The target was a LytR/AlgR family response regulator transcription factor from Pedobacter, possibly a single domain of it.

Target sequence: MKQLLDKNSKNKKAYNCVVIDDEPHVLFQISDYVSAVRKLKLVASFLKPVDGINFINSTNTRIDFLFLDISMQVLNGIETASLLRDKVQFLIFITAYEKYAIEAFHADCDAFVLKPISFEKLLNTVNLLLKKHHRLK

Starting nanobody, numbered sequentially along the chain: QVQLQESGGGLVQAGGSLRLSCAASGTNFSTMLTGWYRQAPGKERELVAGITSSGSTFYADSVKSRFTISRDNAKNTVYLQMNSLKPEDTAVYYCAALSVGIDTRIYWGQGTQVTVSS

All structures and binding outcomes here came from computation, and none was measured.

The first design carried G101D in the binder's CDR3 loop, where Gly101 made a backbone-to-backbone hydrogen bond with target Ser45. With this modification, predicted affinity fell sharply. No reliable bound arrangement emerged. Glycine fits tight spaces and adopts backbone angles that other residues resist, and either property may have supported that bond.

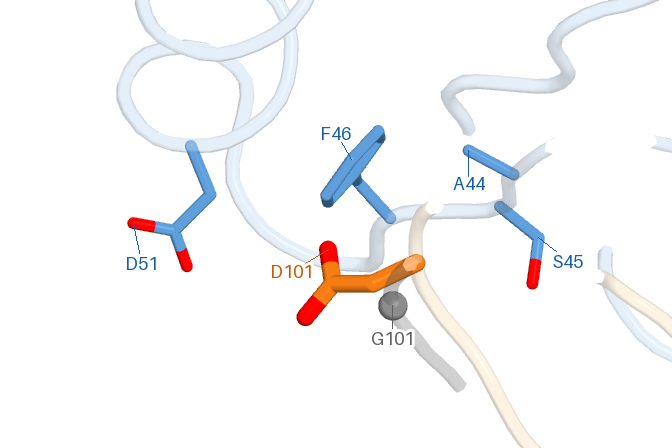
G101D laid onto the earlier pose near target Ala44, Ser45, Phe46 and Asp51, with the old residue gray, the new side chain orange and the target's residues blue. Each close-up shows one of several predicted models, with close polar atoms joined by dashes; the description keeps to bonds found in a majority of the models.

D103Y changed a CDR3 aspartate whose backbone was hydrogen-bonded to that of target Val43. As far as predicted binding went, the mutation was highly detrimental. The variant could not be placed on the target with confidence. A backbone bond needs no particular side chain, so the bulky ring may have acted indirectly, by distorting the loop.

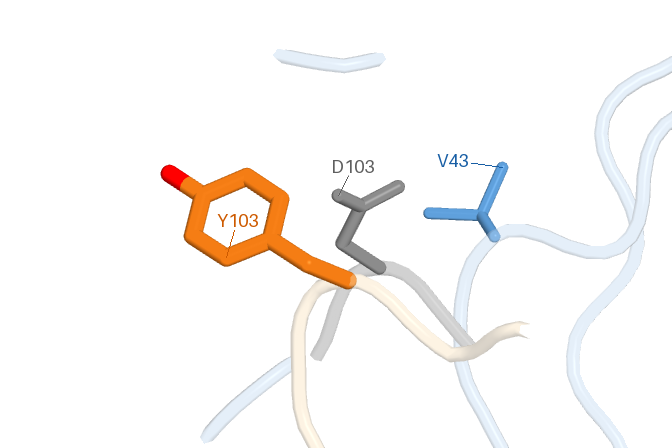
D103Y beside target Val43.

In CDR3, Leu98 rested against target Leu27, Phe28 and Ser31. When L98N was introduced, what we saw was much looser predicted binding than for the running best, still the starting design. The complex became uncertain. Asparagine is close to leucine in size, but its polar amide probably suited this largely hydrophobic helix surface poorly.

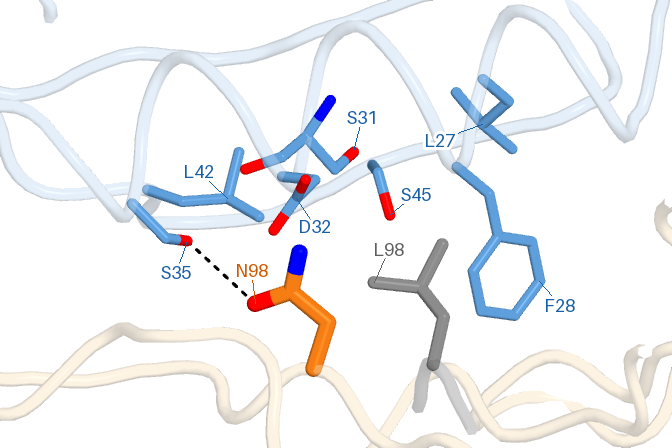
L98N with target Leu27, Phe28, Ser31 and neighboring residues.

I102L altered the CDR3 residue lying against target Phe55. Its predicted effect on binding, judged against the running best, was a large reduction. No dependable pose was found. The two side chains are isomers, so shape was the likely issue: isoleucine branches next to the backbone, and leucine one carbon farther out.

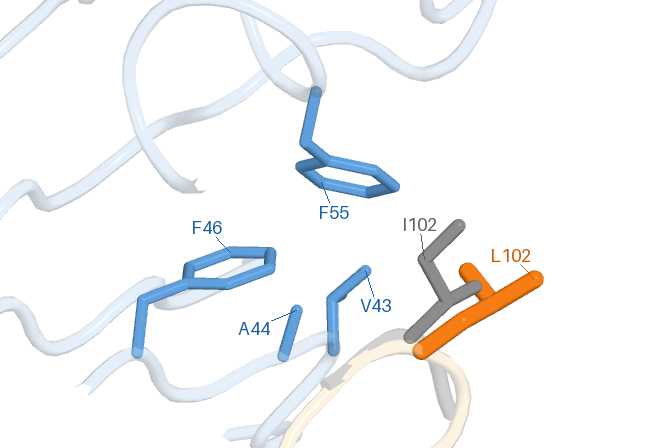
I102L among target Val43, Ala44, Phe46 and Phe55.

L98P returned to the binder leucine that covered target Leu27, Phe28 and Ser31. Through this mutation, computed affinity dropped steeply, and the binder's position became unclear. Proline is nonpolar, but it has little reach, lacks a backbone NH and constrains the chain. Together with L98N, this suggested a need for a hydrophobic side chain long enough to meet the helix.

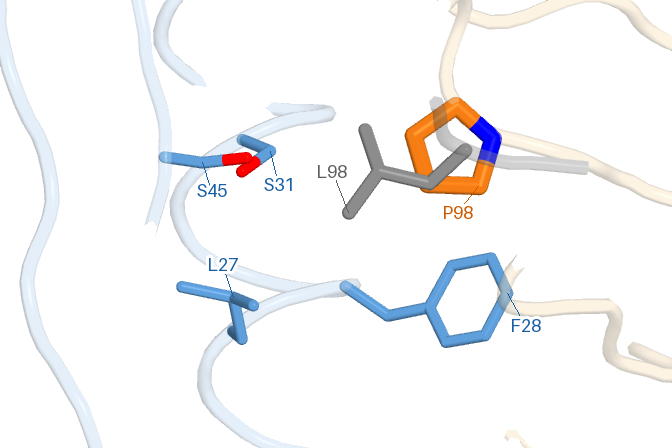
L98P laid onto the earlier pose near target Leu27, Phe28, Ser31 and Ser45.

S54E placed a negative charge in CDR2, at a serine with no persistent target contact. For modelled binding, it was beneficial, and this design became the running best. Glu54 made no lasting contact either, although binder Ala96 now sat against target Phe28. A small shift in the binder's seating was possible, but the contacts did not explain how the glutamate helped.

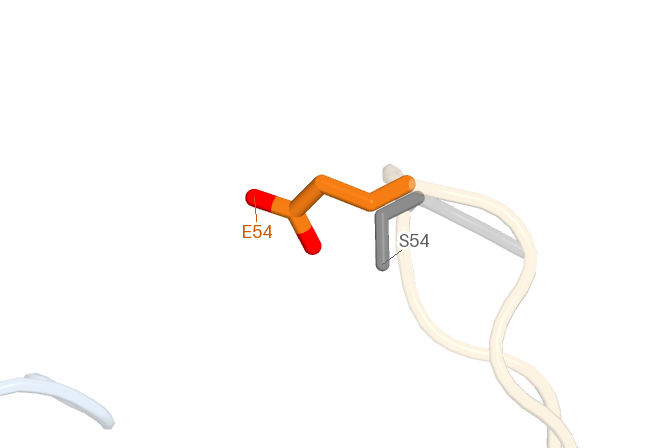
S54E, with no target residue close enough to draw.

With S54E carried forward, G101N revisited the glycine bonded to the backbone of target Ser45. On introducing it, we saw far looser predicted binding, with no trustworthy pose. Since neutral asparagine fared as poorly as aspartate had, charge alone was an unlikely explanation. The loop more probably needed glycine's small size or flexibility.

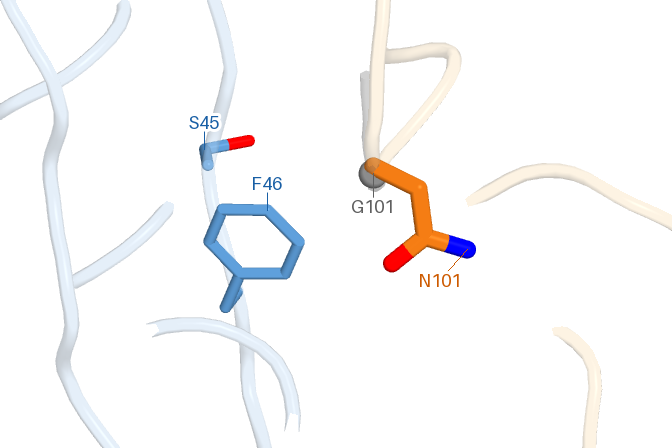
G101N beside target Ser45 and Phe46.

G35S added a small polar side chain in CDR1, where Gly35 only grazed target Phe28. The computed effect, relative to the running best, was a reduction in binding. Ser35 kept no regular contact with the target. Even this small addition may have disturbed the surface that received the phenylalanine ring.

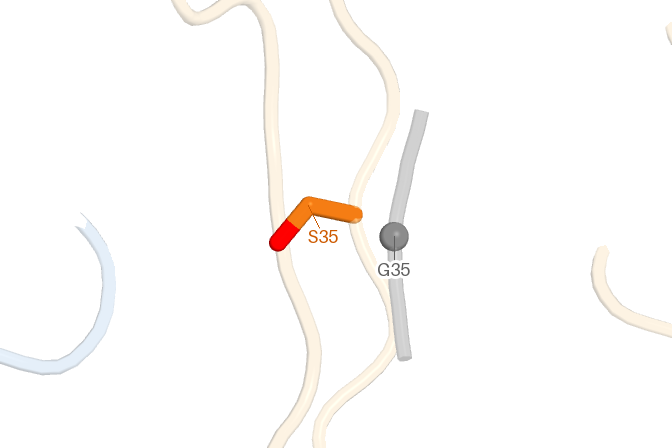
G35S, with no target residue near enough to show.

Next door, T34L replaced a CDR1 threonine that also just brushed target Phe28. With the binder modified this way, its predicted affinity fell. Leu34 touched the ring just as lightly, so the larger side chain bought no extra packing. The contacts left the loss itself unexplained.

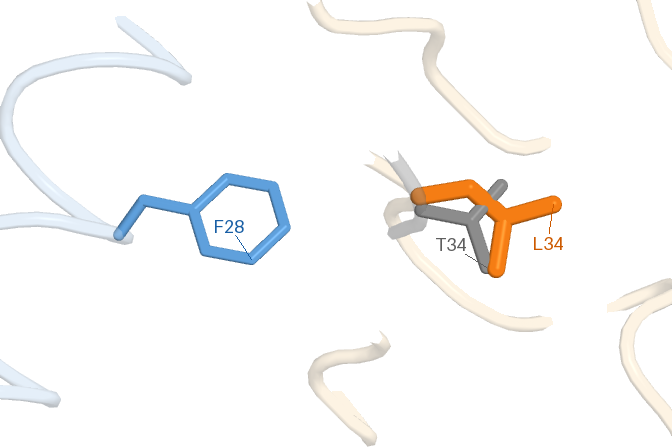
T34L near target Phe28.

F58V shrank a CDR2 side chain that lay against target Pro24 and His25. As far as modelled binding was concerned, this was severely detrimental, and no convincing complex formed. Aromatic faces pack well against proline and histidine rings, and valine probably lacked the reach and area to take over.

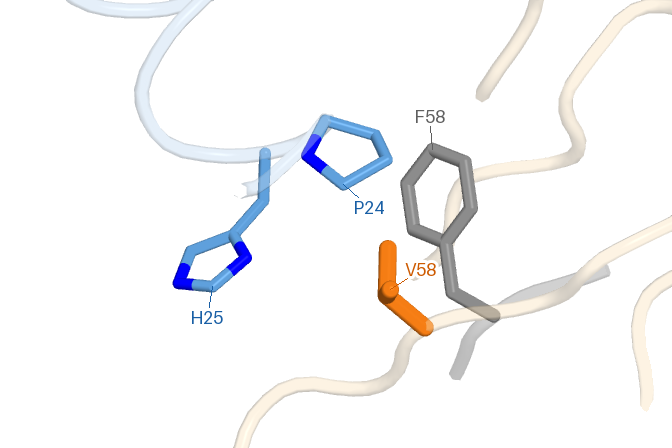
F58V with target Pro24 and His25.

Ser99 in CDR3 had only marginal contact with target Ser45. When S99Q went in, we saw looser predicted binding. Gln99 remained on the fringe of that serine, while binder Val100 lost its packing against target Leu27. The longer side chain may have nudged the loop, costing a neighbor its contact.

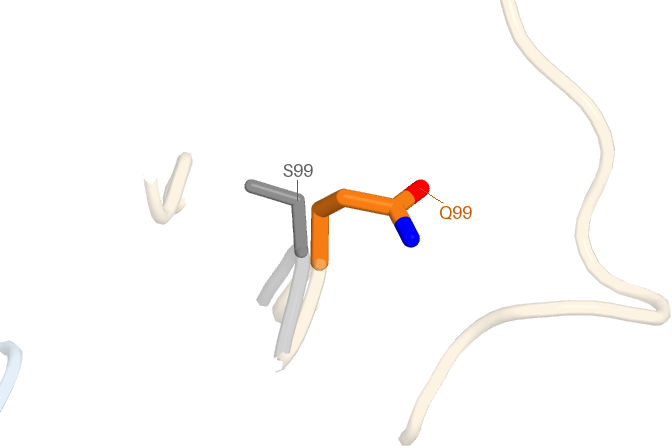
S99Q, with no target residue within drawing range.

T104I changed a well-connected CDR3 residue. Thr104 nestled against target Leu42, Ala44 and Ser45, paired its backbone with that of Val43, and hydrogen-bonded to both the backbone and side chain of Ser45. Against the running best, the predicted effect was a large loss of binding. The pose could no longer be assigned confidently. Isoleucine kept threonine's branching but replaced its hydroxyl with a larger nonpolar group, probably sacrificing hydrogen bonding and crowding the site.

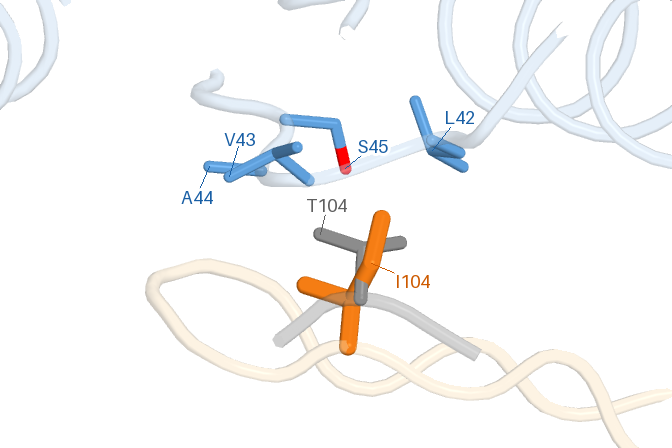
T104I against target Leu42, Val43, Ala44 and Ser45.

I102L was tried again, now alongside S54E, at the isoleucine that met target Phe55. Computed affinity fell far below that of the running best. This time a pose was obtained, and Leu102 still leaned on Phe55, so the contacts did not account for the drop. Two poor results suggested that isoleucine's exact shape mattered to the fit or to the loop's conformation.

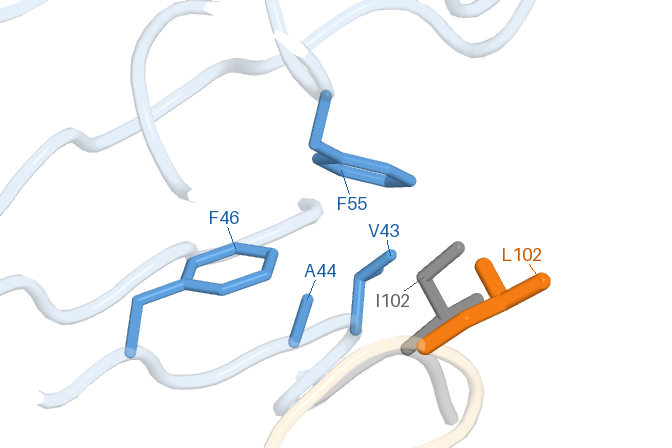
I102L in the S54E background, with target Val43, Ala44, Phe46 and Phe55.

T104S removed a methyl group from the binder threonine that engaged target Leu42 through Ser45. For predicted binding, it proved beneficial, and it joined S54E in the running best. Ser104 retained the packing, the backbone bond to Val43 and the hydrogen bond to the Ser45 side chain. The bond to the Ser45 backbone disappeared, as did a salt bridge between binder Arg45 and target Asp32, so added contacts could not explain the gain. Read beside T104I, it suggested a snug site that preferred a small residue with a hydroxyl.

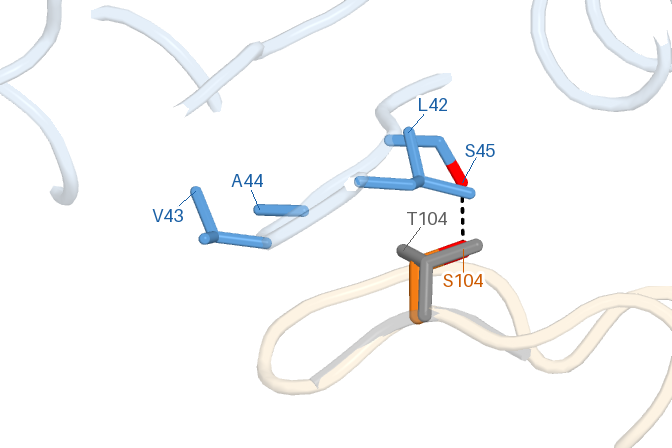
T104S against target Leu42, Val43, Ala44 and Ser45.

D103N neutralized the CDR3 aspartate whose backbone paired with target Val43. Once it was introduced, we saw tighter predicted binding, and S54E/D103N/T104S became the running best. Asn103 kept the backbone bond, while contacts shifted around target Asp32. Binder Tyr37 gained packing and a hydrogen bond there, and binder Arg45 recovered its salt bridge, although binder Trp108 lost its hydrogen bond. Unlike tyrosine, asparagine preserved aspartate's size, and shedding the charge may have let the binder settle more favorably.

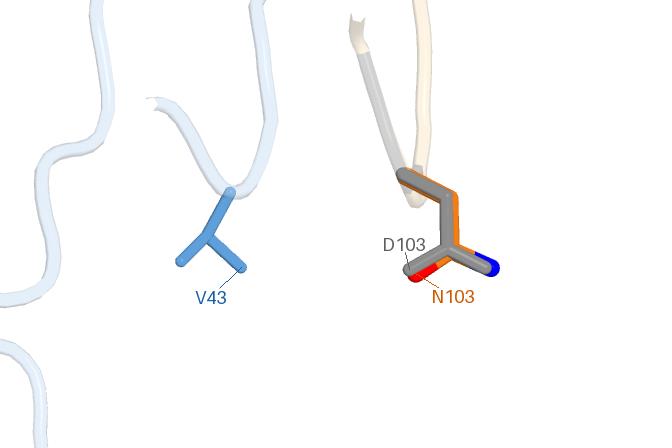
D103N beside target Val43.

T34M put a long, flexible side chain in place of the CDR1 threonine at the edge of target Phe28. Judged against the running best, its effect on predicted binding was about neutral, and it was not kept. Met34 still only skimmed Phe28, and binder Leu47 lost contact with target His25. Methionine may have been easier to accommodate than leucine, though the two were tried in different backgrounds.

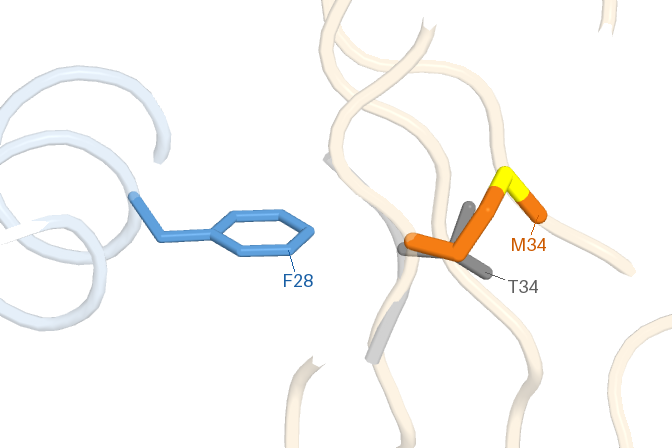
T34M near target Phe28.

The best design overall was S54E/D103N/T104S, which had a confidently modelled interface and was predicted to bind far better than the start.

Final sequence: QVQLQESGGGLVQAGGSLRLSCAASGTNFSTMLTGWYRQAPGKERELVAGITSEGSTFYADSVKSRFTISRDNAKNTVYLQMNSLKPEDTAVYYCAALSVGINSRIYWGQGTQVTVSS

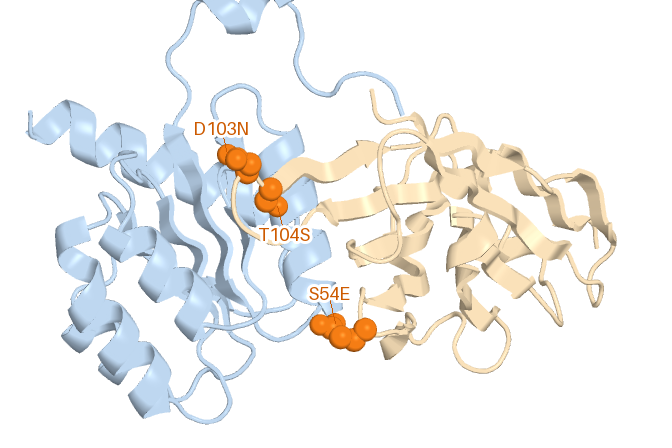
The final complex, with the target pale blue, the binder pale orange and the side chains changed by S54E/D103N/T104S as orange spheres.

For this target, the predictions favored a binder that covered a helical surface and hydrogen-bonded along the neighboring strand. On the helix, target Phe28 was central, surrounded by binder Leu33, Tyr37, Leu47, Ala96, Leu98 and Ile106. Binder position 98 called for a hydrophobic side chain with leucine's reach, and position 58 for a broad ring against target Pro24 and His25. Target Asp32 found polar partners in the framework residues Tyr37 and Arg45, although these were never varied.

Along target Val43 to Ser45, the predictions favored a precisely shaped CDR3. That meant glycine at binder position 101, isoleucine at 102 against target Phe46 and Phe55, compact and neutral asparagine at 103, and a small hydroxyl side chain, preferably serine, at 104. Glutamate at binder position 54 was favored for reasons that remained unclear.

The changes to avoid, by these predictions, were asparagine or proline at binder position 98, valine at 58, aspartate or asparagine at 101, leucine at 102, and added bulk at 103 or 104. Enlarging the binder's marginal contacts at 34, 35 and 99 brought no predicted gain and usually a loss.